The target is a beta-lactamase-like protein from Monoglobus, and the binder is a nanobody that meets it at a site made mostly of loops.

Target sequence: MIIKRLILGPVATNCYIFLDEDSKEAAVIDPSADHESILNLIKENGYKLKKIFLTHGHYDHIGGLSGLLEAEPEAKVYAHEKSAEVLGEPRVNLSGELGRKEETFKADIALKDGDIIPFGKDEFKVIYTPGHTIDGICLVIDGKVFCGDTIFRFSVGRTDFPTGDMSQEVQSIKTKIMPFDDSVRLYPGHGEPTTVGDERRGNPYLR

Starting nanobody: EVQLVESGGGLVQAGGSLRLSCVASGITLGDYTMAWYRQPPGNERDWVATIYGEHLPYADSVKGRFTVSRDNAKNTLYLQMNSLEPEDTATYYCWDFENRIWGQGTLVTVSS

In silico complex, binder last:
């Protein structure tokens, strides 16, 4: 399995692309912007987009979604079951502030904590980690944690947007992420990757 | 208080160049995510370019023509605009995501 990162859109959001070499299927986590660059990477390598995962419903993580679905209408959108409250409300999804205009979005498949979604010979495992938003999740695949805006290198997701809660954010990280082994790599929605061990030792929000 | 003040707009012929400046006060630009947006007359605001550390994403319509940069000593964000087209006519705004603050804008008019 090949994993690529594109840094896209007005908030420089990490878009992660997963390519299964055997099936020639692709998955995307957080199609932040520039759906053409995402599709070019997938199609020029002979892959077909099948799955789109949203770590949460903020516009800077979903700004390329409409373009992807227009080009690949068979792709399915996966998001936490609480995502309707974020995706469906422009003030909450921040589309008016971060995008061109107020928009609403929908997911096709509602995820719950502990869900497992097959991808080739691998699987995405869902961890519910609310705090940055009510619908926030992390996705575990190939021993890696794709954590959206739950935790960053030496920081955490801000909680001053609608549905944010700092106490919940810290609790999600301490109870759901910190139990992983020190060597487990964390791939955030913004910025550079880190490890569970580095964050356990040095993240100021976890003291 | 955080303030952003844009300058460098004006009238330019198609194919020309301009450099816009955004001077920040009340913050140090450092590693903060900063962006340029533009609003064409009678249209919605469009994202143009972002600077985040060493990462410089651009909108497709400006890739290869526009360059964003930052001078931390002057606390200033820049937008270098080359090969300007009439479709680039807009009021250009700088934006600070961390503080959710917009500048007042500077008008760029590209004549044919």
């Amino acid at each position: 399995m090949i994993i690529k990162r594109l840094i896209l859109g007005p908030v420089a959001t990490n878009c992660y692309i997963f390519l299964d070499e055997d099936s020639k299927e692709a998955a995307v986590i957080d199609p932040s912007a520039d759906h053409e660059s995402i599709l070019n990477l997938i199609k020029e390598n002979g892959y077909k987009l099948k799955k789109i995962f949203l770590t949460h419903g903020h516009y800077d993580h979903i700004g390329g979604l409409s373009g992807l679905l227009e080009a690949e209408p068979e792709a399915k959108v996966y998001a936490h079951e609480k995502s309707a409250e974020v995706l469906g409300e422009p003030r909450v999804n921040l589309s008016g502030e971060l995008g061109r205009k107020e928009e609403t979005f929908k997911a096709d498949i509602a995820l719950k904590d502990g869900d497992i979604i097959p991808f080739g010979k691998d699987e995405f495992k869902v961890i519910y980690t609310p705090g940055h938003t009510i619908d926030g999740i992390c996705l575990v695949i190939d021993g890696k944690v794709f954590c959206g805006d739950t935790i960053f290198r030496f920081s955490v997701g801000r909680t001053d947007f609608p549905t944010g809660d700092m106490s919940q954010e810290v609790q999600s990280i301490k109870t759901k992420i910190m139990p992983f082994d020190d060597s487990v790599r964390l791939y955030p929605g913004h910025g550079e990757p880190t490890t569970v061990g580095d964050e356990r030792r040095g993240n100021p929000y976890l003291r | 208080e955080v303030q952003l003040v844009e300058s460098g707009g004006g009238l330019v012929q198609a194919g020309g160049s301009l450099r816009l400046s955004c001077v920040a006060s009340g913050i140090t630009l450092g590693d903060y995510t900063m962006a340029w947006y533009r609003q064409p007359p009678g249209n919605e605001r469009d994202w143009v370019a972002t600077i985040y550390g060493e990462h410089l994403p651009y909108a497709d319509s400006v890739k290869g023509r526009f360059t964003v940069s930052r001078d931390n000593a002057k606390n200033t964000l820049y937008l270098q605009m080359n090969s300007l087209e009439p479709e680039d006519t807009a009021t250009y705004y700088c934006w600070d995501f961390e503080n959710r603050i917009w500048g007042q804008g500077t008008l760029v008019t590209v004549s044919s």

Residues are numbered sequentially along each chain, not by an antibody scheme. The site includes the target's largely nonpolar stretch from Ile7 to Ala12, along with Glu97, Leu98, Arg158, Phe161, His190 and Gly191. All structures and binding changes here are computed predictions, not measurements.

## Variant 1

Editing binder Thr33 to Ile and Glu98 to Gln makes a better binder than the starting design: agree or disagree? Agree, it is predicted to bind better.

In CDR1, Ile33 rests against target Val11 as threonine did. In CDR3, Gln98 keeps the backbone hydrogen bond to target Arg158. A fully nonpolar side chain may suit Val11 better, but neither edit can be credited alone. Both are kept, making this the working design.

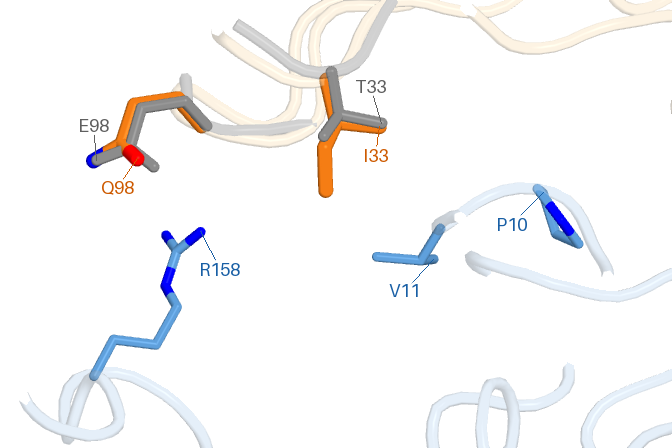
Thr33 to Ile and Glu98 to Gln, with old side chains in gray, new ones in orange, and target Pro10, Val11 and Arg158 in blue. Here and below, any dashes link polar atoms that lie close in one sampled model; the text follows the consensus of the predictions, so the two can differ.

## Variant 2

If the binder carried Tyr52 to Phe and Arg100 to Tyr, would its binding get stronger? No, it is predicted to weaken greatly instead.

In the working design, Tyr52 of CDR2 lies against target Ala12, His190 and Gly191, while Arg100 of CDR3 forms a salt bridge with target Glu97 and touches Phe161. The edits remove a hydroxyl and a positive charge, but the variant cannot be placed reliably, so its contacts are unknown. Neither edit is kept.

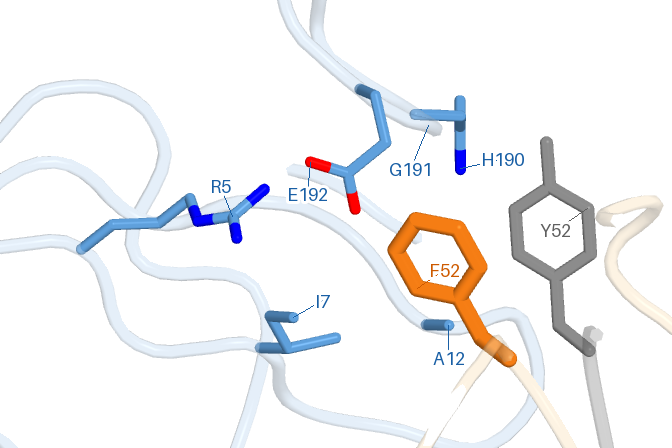
Tyr52 to Phe, shown with target Ala12, His190 and Gly191.

## Variant 3

Would ordering Pro57 to Val give a better binder than the working design? Yes, a better one is expected.

Proline at this CDR2 position touches target Ala12, whereas valine reaches target Leu8. Its branched hydrocarbon plausibly suits that nonpolar strand, and losing the proline ring may also let the binder's backbone adjust. Val57 joins the working design.

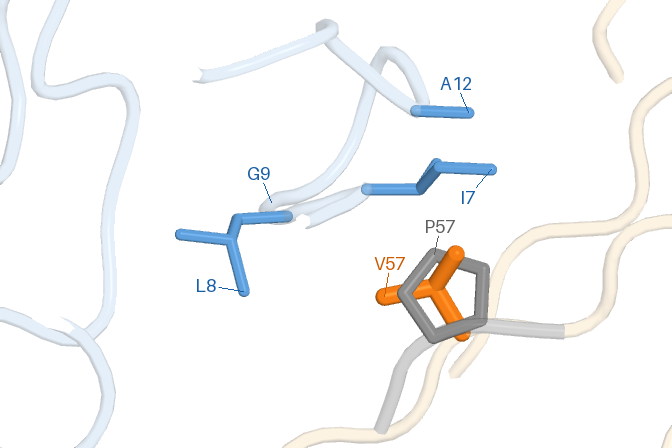
Pro57 to Val beside target Ile7, Leu8, Gly9 and Ala12.

## Variant 4

Can you tell whether binder Phe97 to Gln with Arg100 to Ile improves or worsens binding? It worsens predicted binding sharply.

Phe97 of CDR3 nestles among target Val11, Leu98 and Phe161, its backbone hydrogen-bonded to Arg158. Glutamine only grazes Val11 and Arg158. Binder Ile100 leans on Arg158 but gives up the Glu97 salt bridge and the Phe161 contact. Taking a ring out of a nonpolar patch is a likely cost, though either edit could contribute. Both are dropped.

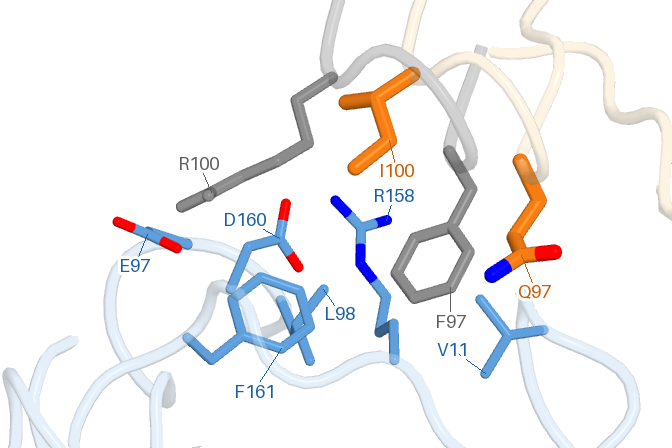
Phe97 to Gln and Arg100 to Ile, with target Val11, Glu97, Leu98, Arg158 and Phe161.

## Variant 5

How does binding shift, if at all, with binder His55 to Asn and Phe97 to Tyr? It shifts upward in the prediction.

Asn55 in CDR2 stays against target Ile7 but loses histidine's hydrogen bond to Glu192. Tyr97 retains target Val11, Phe161 and the backbone bond to Arg158, and now packs against Arg158 in place of Leu98. A ring with a polar tip may suit this border between nonpolar and charged residues, although the two edits' effects cannot be separated. Both enter the working design.

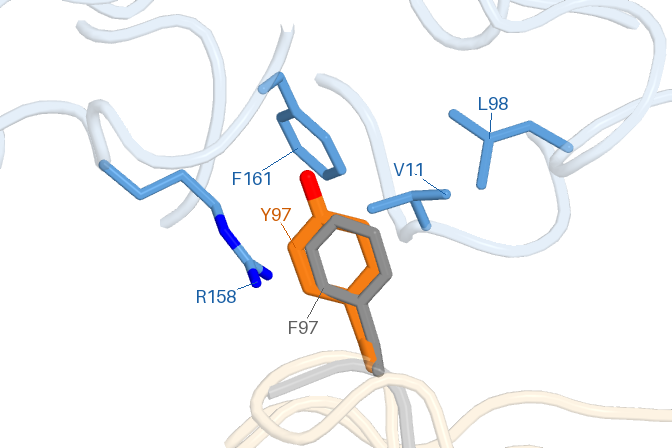
Phe97 to Tyr among target Val11, Leu98, Arg158 and Phe161.

## Variant 6

With Tyr52 to Phe and Tyr97 to Lys, does the binder still hold onto the target as well as before? No, it is predicted to hold on far less well.

No dependable pose emerges to compare with Tyr52's contacts around target His190 or Tyr97's with Val11, Arg158 and Phe161. Lysine could be unfavorable because it replaces a ring with a positive charge near Arg158, but Phe52 may also be responsible. The working design stands.

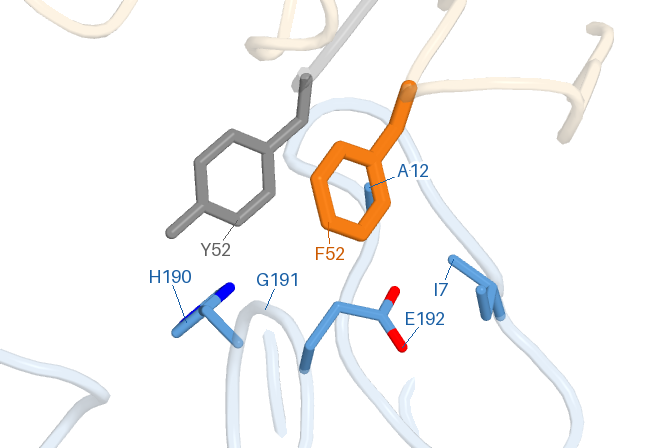
Tyr52 to Phe near target Ile7, Ala12, His190, Gly191 and Glu192.

## Variant 7

The variant with binder Asn55 to Ser and Gln98 to Leu beats the working design: agree or disagree? Disagree; its predicted binding is about equal.

The shorter Ser55 only brushes target Ile7, where asparagine packs, and Leu98 preserves the hydrogen bond to target Arg158. That bond uses the binder's backbone, which may explain why leucine can stand in for glutamine. Neither edit is carried forward.

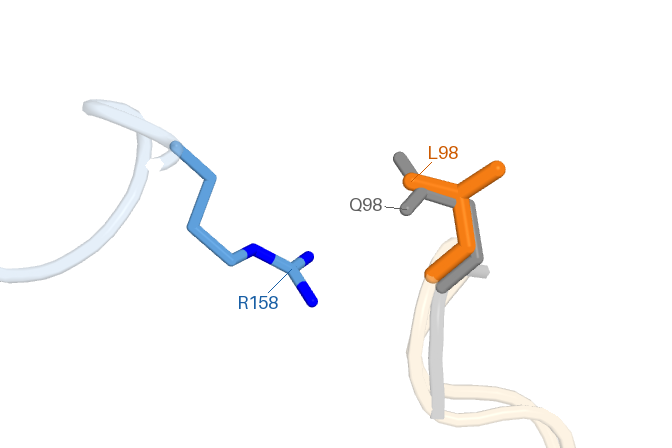
Gln98 to Leu beside target Arg158.

## Variant 8

If the binder carried Arg100 to Trp, would it bind more strongly? No, modelled binding stays about the same.

Arginine pairs with target Glu97 and touches Arg158 and Phe161, putting its charge near the similarly charged Arg158. Tryptophan hydrogen-bonds to Glu97 and lies against Glu97, Leu98 and Phe161. Elsewhere, binder Tyr37 gains a hydrogen bond to the backbone of target Leu98, while binder Tyr97 loses Phe161. The gains and losses appear to cancel, and Arg100 stays.

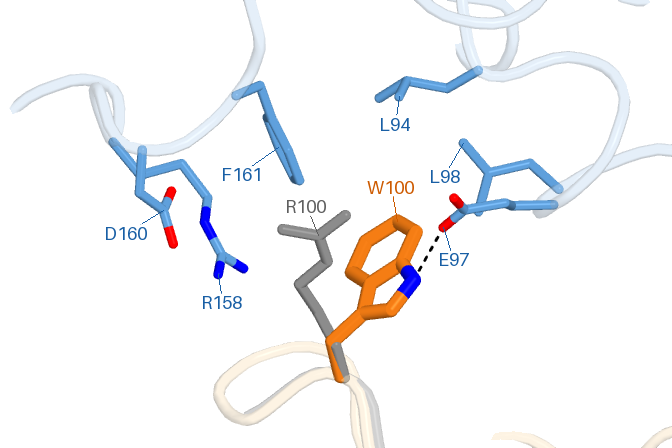
Arg100 to Trp with target Glu97, Leu98, Arg158 and Phe161.

## Variant 9

Would ordering Tyr52 to Phe with Tyr97 to Arg give a better binder? No, the prediction is a much worse one.

The variant's placement is too uncertain to show what becomes of either tyrosine's contacts. Arginine at binder position 97 might repel target Arg158 and fit poorly between Val11 and Phe161, but Phe52 again confounds that reading. Both edits are discarded.

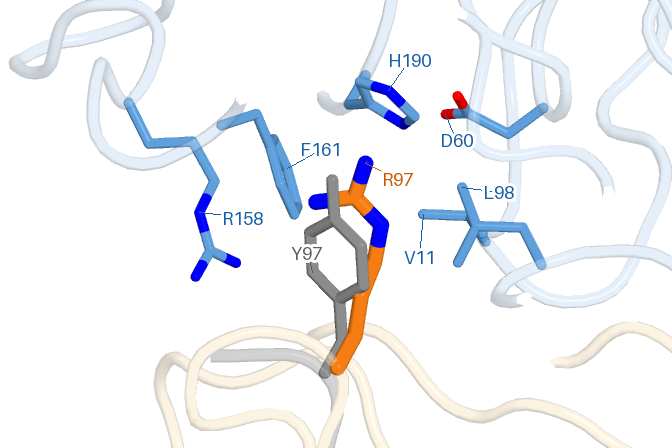
Tyr97 to Arg, laid onto the earlier design's pose, with target Val11, Leu98, Arg158 and Phe161.

## Variant 10

Do binder Ile33 to Tyr and Val57 to Leu together improve or worsen binding? They worsen computed binding by a wide margin.

Tyr33 still meets target Val11, but Leu57 keeps only Ala12, where valine in the working design touches both Leu8 and Ala12. Binder Tyr52 loses target His190 and Gly191, and binder Asn55 loses Ile7. New framework contacts, including hydrogen bonds from binder Arg45 to the backbone of target Gly96 and Glu97, do not compensate. The added bulk may tip CDR2 away from the site, and neither edit is retained.

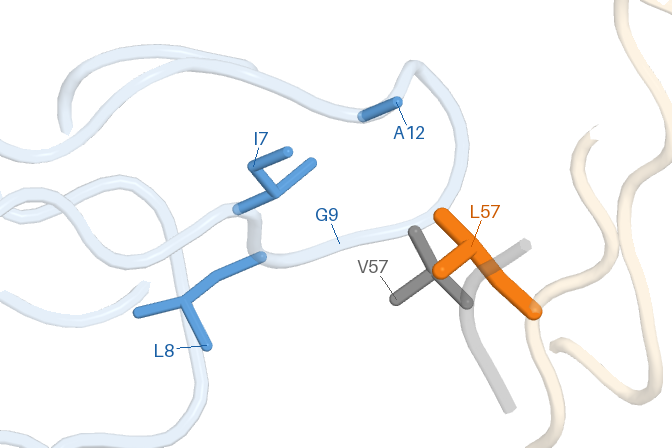
Val57 to Leu beside target Ile7, Leu8, Gly9 and Ala12.

## Variant 11

Can you say how binding shifts, if at all, with binder Val57 to Pro and Tyr97 to Phe? Predicted binding shifts steeply downward.

Both edits restore starting residues. Pro57 keeps target Ala12 but loses Leu8, and Phe97 trades packing against target Arg158 for Leu98. The drop agrees with valine's advantage in variant 3, while the share due to tyrosine's hydroxyl remains uncertain. Val57 and Tyr97 stay.

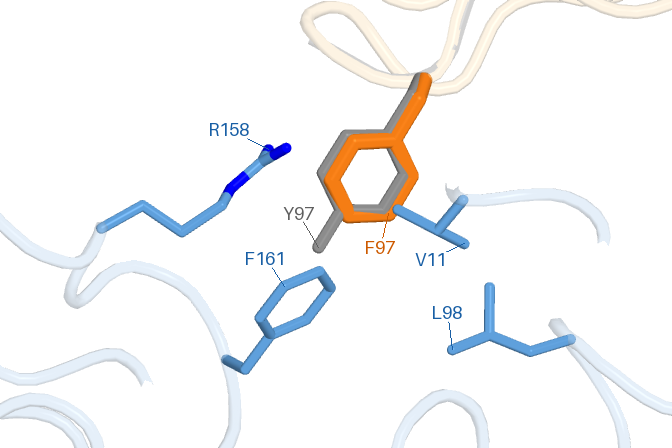
Tyr97 to Phe among target Val11, Leu98, Arg158 and Phe161.

## Variant 12

Does a binder with Thr50 to Ile and Tyr97 to Ser hold the target as well as before? No, its predicted hold is much weaker.

Thr50 in CDR2 touches target Pro10 and hydrogen-bonds to its backbone, a bond isoleucine's side chain cannot make. Serine is probably too small to span target Val11 and Phe161 as Tyr97 does. With no trustworthy pose for the variant, these explanations are tentative. The working design is unchanged.

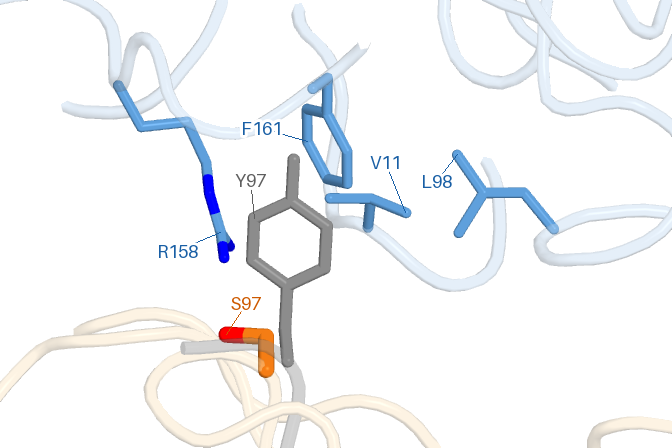
Tyr97 to Ser, overlaid on the earlier design's pose, with target Val11, Leu98, Arg158 and Phe161.

## Variant 13

Binder Ile33 to Phe with Gln98 to Trp improves on the working design: agree or disagree? Disagree; it is predicted to bind far worse.

Phe33 keeps target Val11 and adds Pro10, while Trp98 keeps the backbone bond to target Arg158 and adds packing against it. These contacts do not explain the loss, though the large rings may be hard to accommodate. Both edits are left behind.

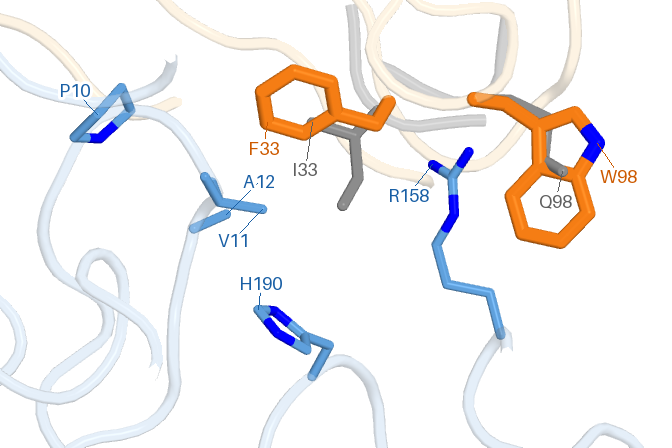
Ile33 to Phe and Gln98 to Trp, with target Pro10, Val11 and Arg158.

## Variant 14

If the binder carried Thr28 to Ile, would binding strengthen? No, it is expected to stay about the same.

Neither side chain at this CDR1 position makes lasting contact with the target, so the extra nonpolar surface presumably has nothing to meet. Thr28 remains.

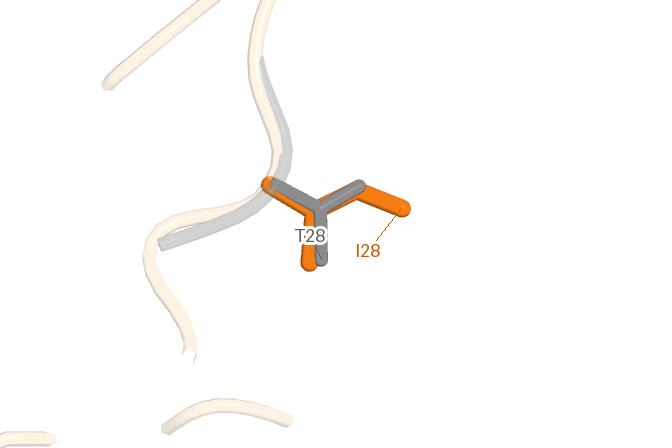
Thr28 to Ile, with no target residue near enough to draw.

## Variant 15

Would ordering Ile33 to Met with Asn55 to His yield a better binder? No, a far worse one is predicted.

Met33 still touches target Val11, and His55 keeps target Ile7 while regaining the hydrogen bond to Glu192. The contacts leave the drop unexplained; flexible methionine may fit less snugly than isoleucine, but histidine could also contribute. Neither edit is adopted.

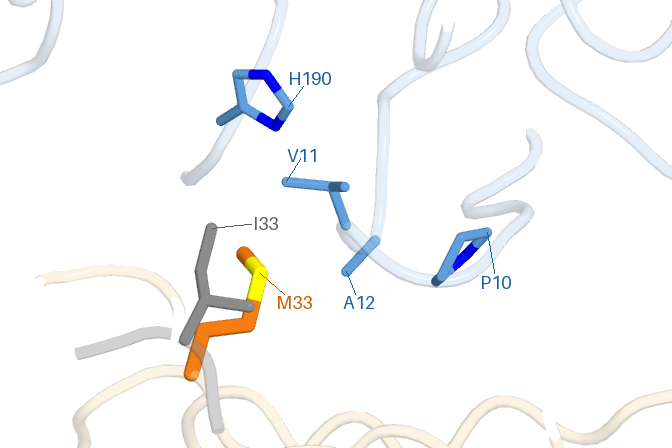
Ile33 to Met near target Pro10, Val11, Ala12 and His190.

## The final design

The best design is variant 5, which carries Thr33 to Ile, His55 to Asn, Pro57 to Val, Phe97 to Tyr and Glu98 to Gln. It is predicted to bind far better than the start, with a confidently modelled interface.

Final sequence: EVQLVESGGGLVQAGGSLRLSCVASGITLGDYIMAWYRQPPGNERDWVATIYGENLVYADSVKGRFTVSRDNAKNTLYLQMNSLEPEDTATYYCWDYQNRIWGQGTLVTVSS

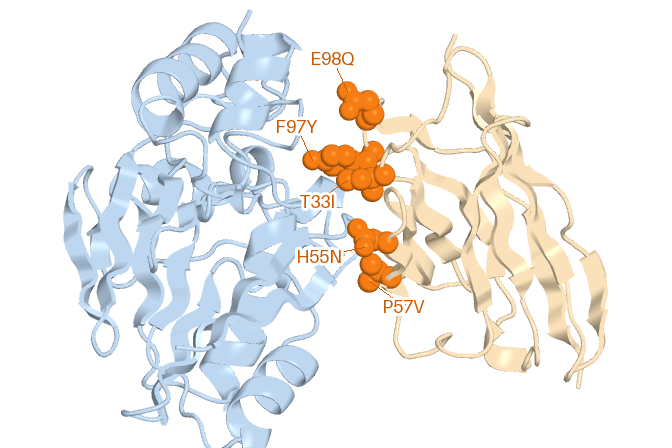
The whole final complex, with the target in pale blue, the binder in pale orange and side chains that differ from the start as orange spheres.

The predictions favor compact, branched nonpolar side chains along the target's Leu8 to Ala12 stretch: binder Ile33 on Val11, and Val57 on Leu8 and Ala12. Only Val57 shows a benefit as a single edit. They also favor binder Tyr97 against target Val11, Arg158 and Phe161, and keeping Thr50 on Pro10 and Tyr52 beside His190. Binder position 100 does about equally well with arginine or tryptophan, both of which engage target Glu97 and Phe161. Position 98 bonds through its backbone, and glutamine or leucine there is compatible with a small polar residue at 55. Unedited support comes from binder Trp47 on target Gly9 and Pro10, Trp95 on Leu98, and Glu44 and Asp46 paired with the target's own Arg100.

The predictions disfavor variants with aromatics or methionine at binder position 33, isoleucine at 50, phenylalanine at 52, histidine at 55, proline or leucine at 57, nonaromatic polar or positive residues at 97, or tryptophan at 98. Apart from proline at 57, these cautions come from paired edits, so any one substitution may be less harmful alone.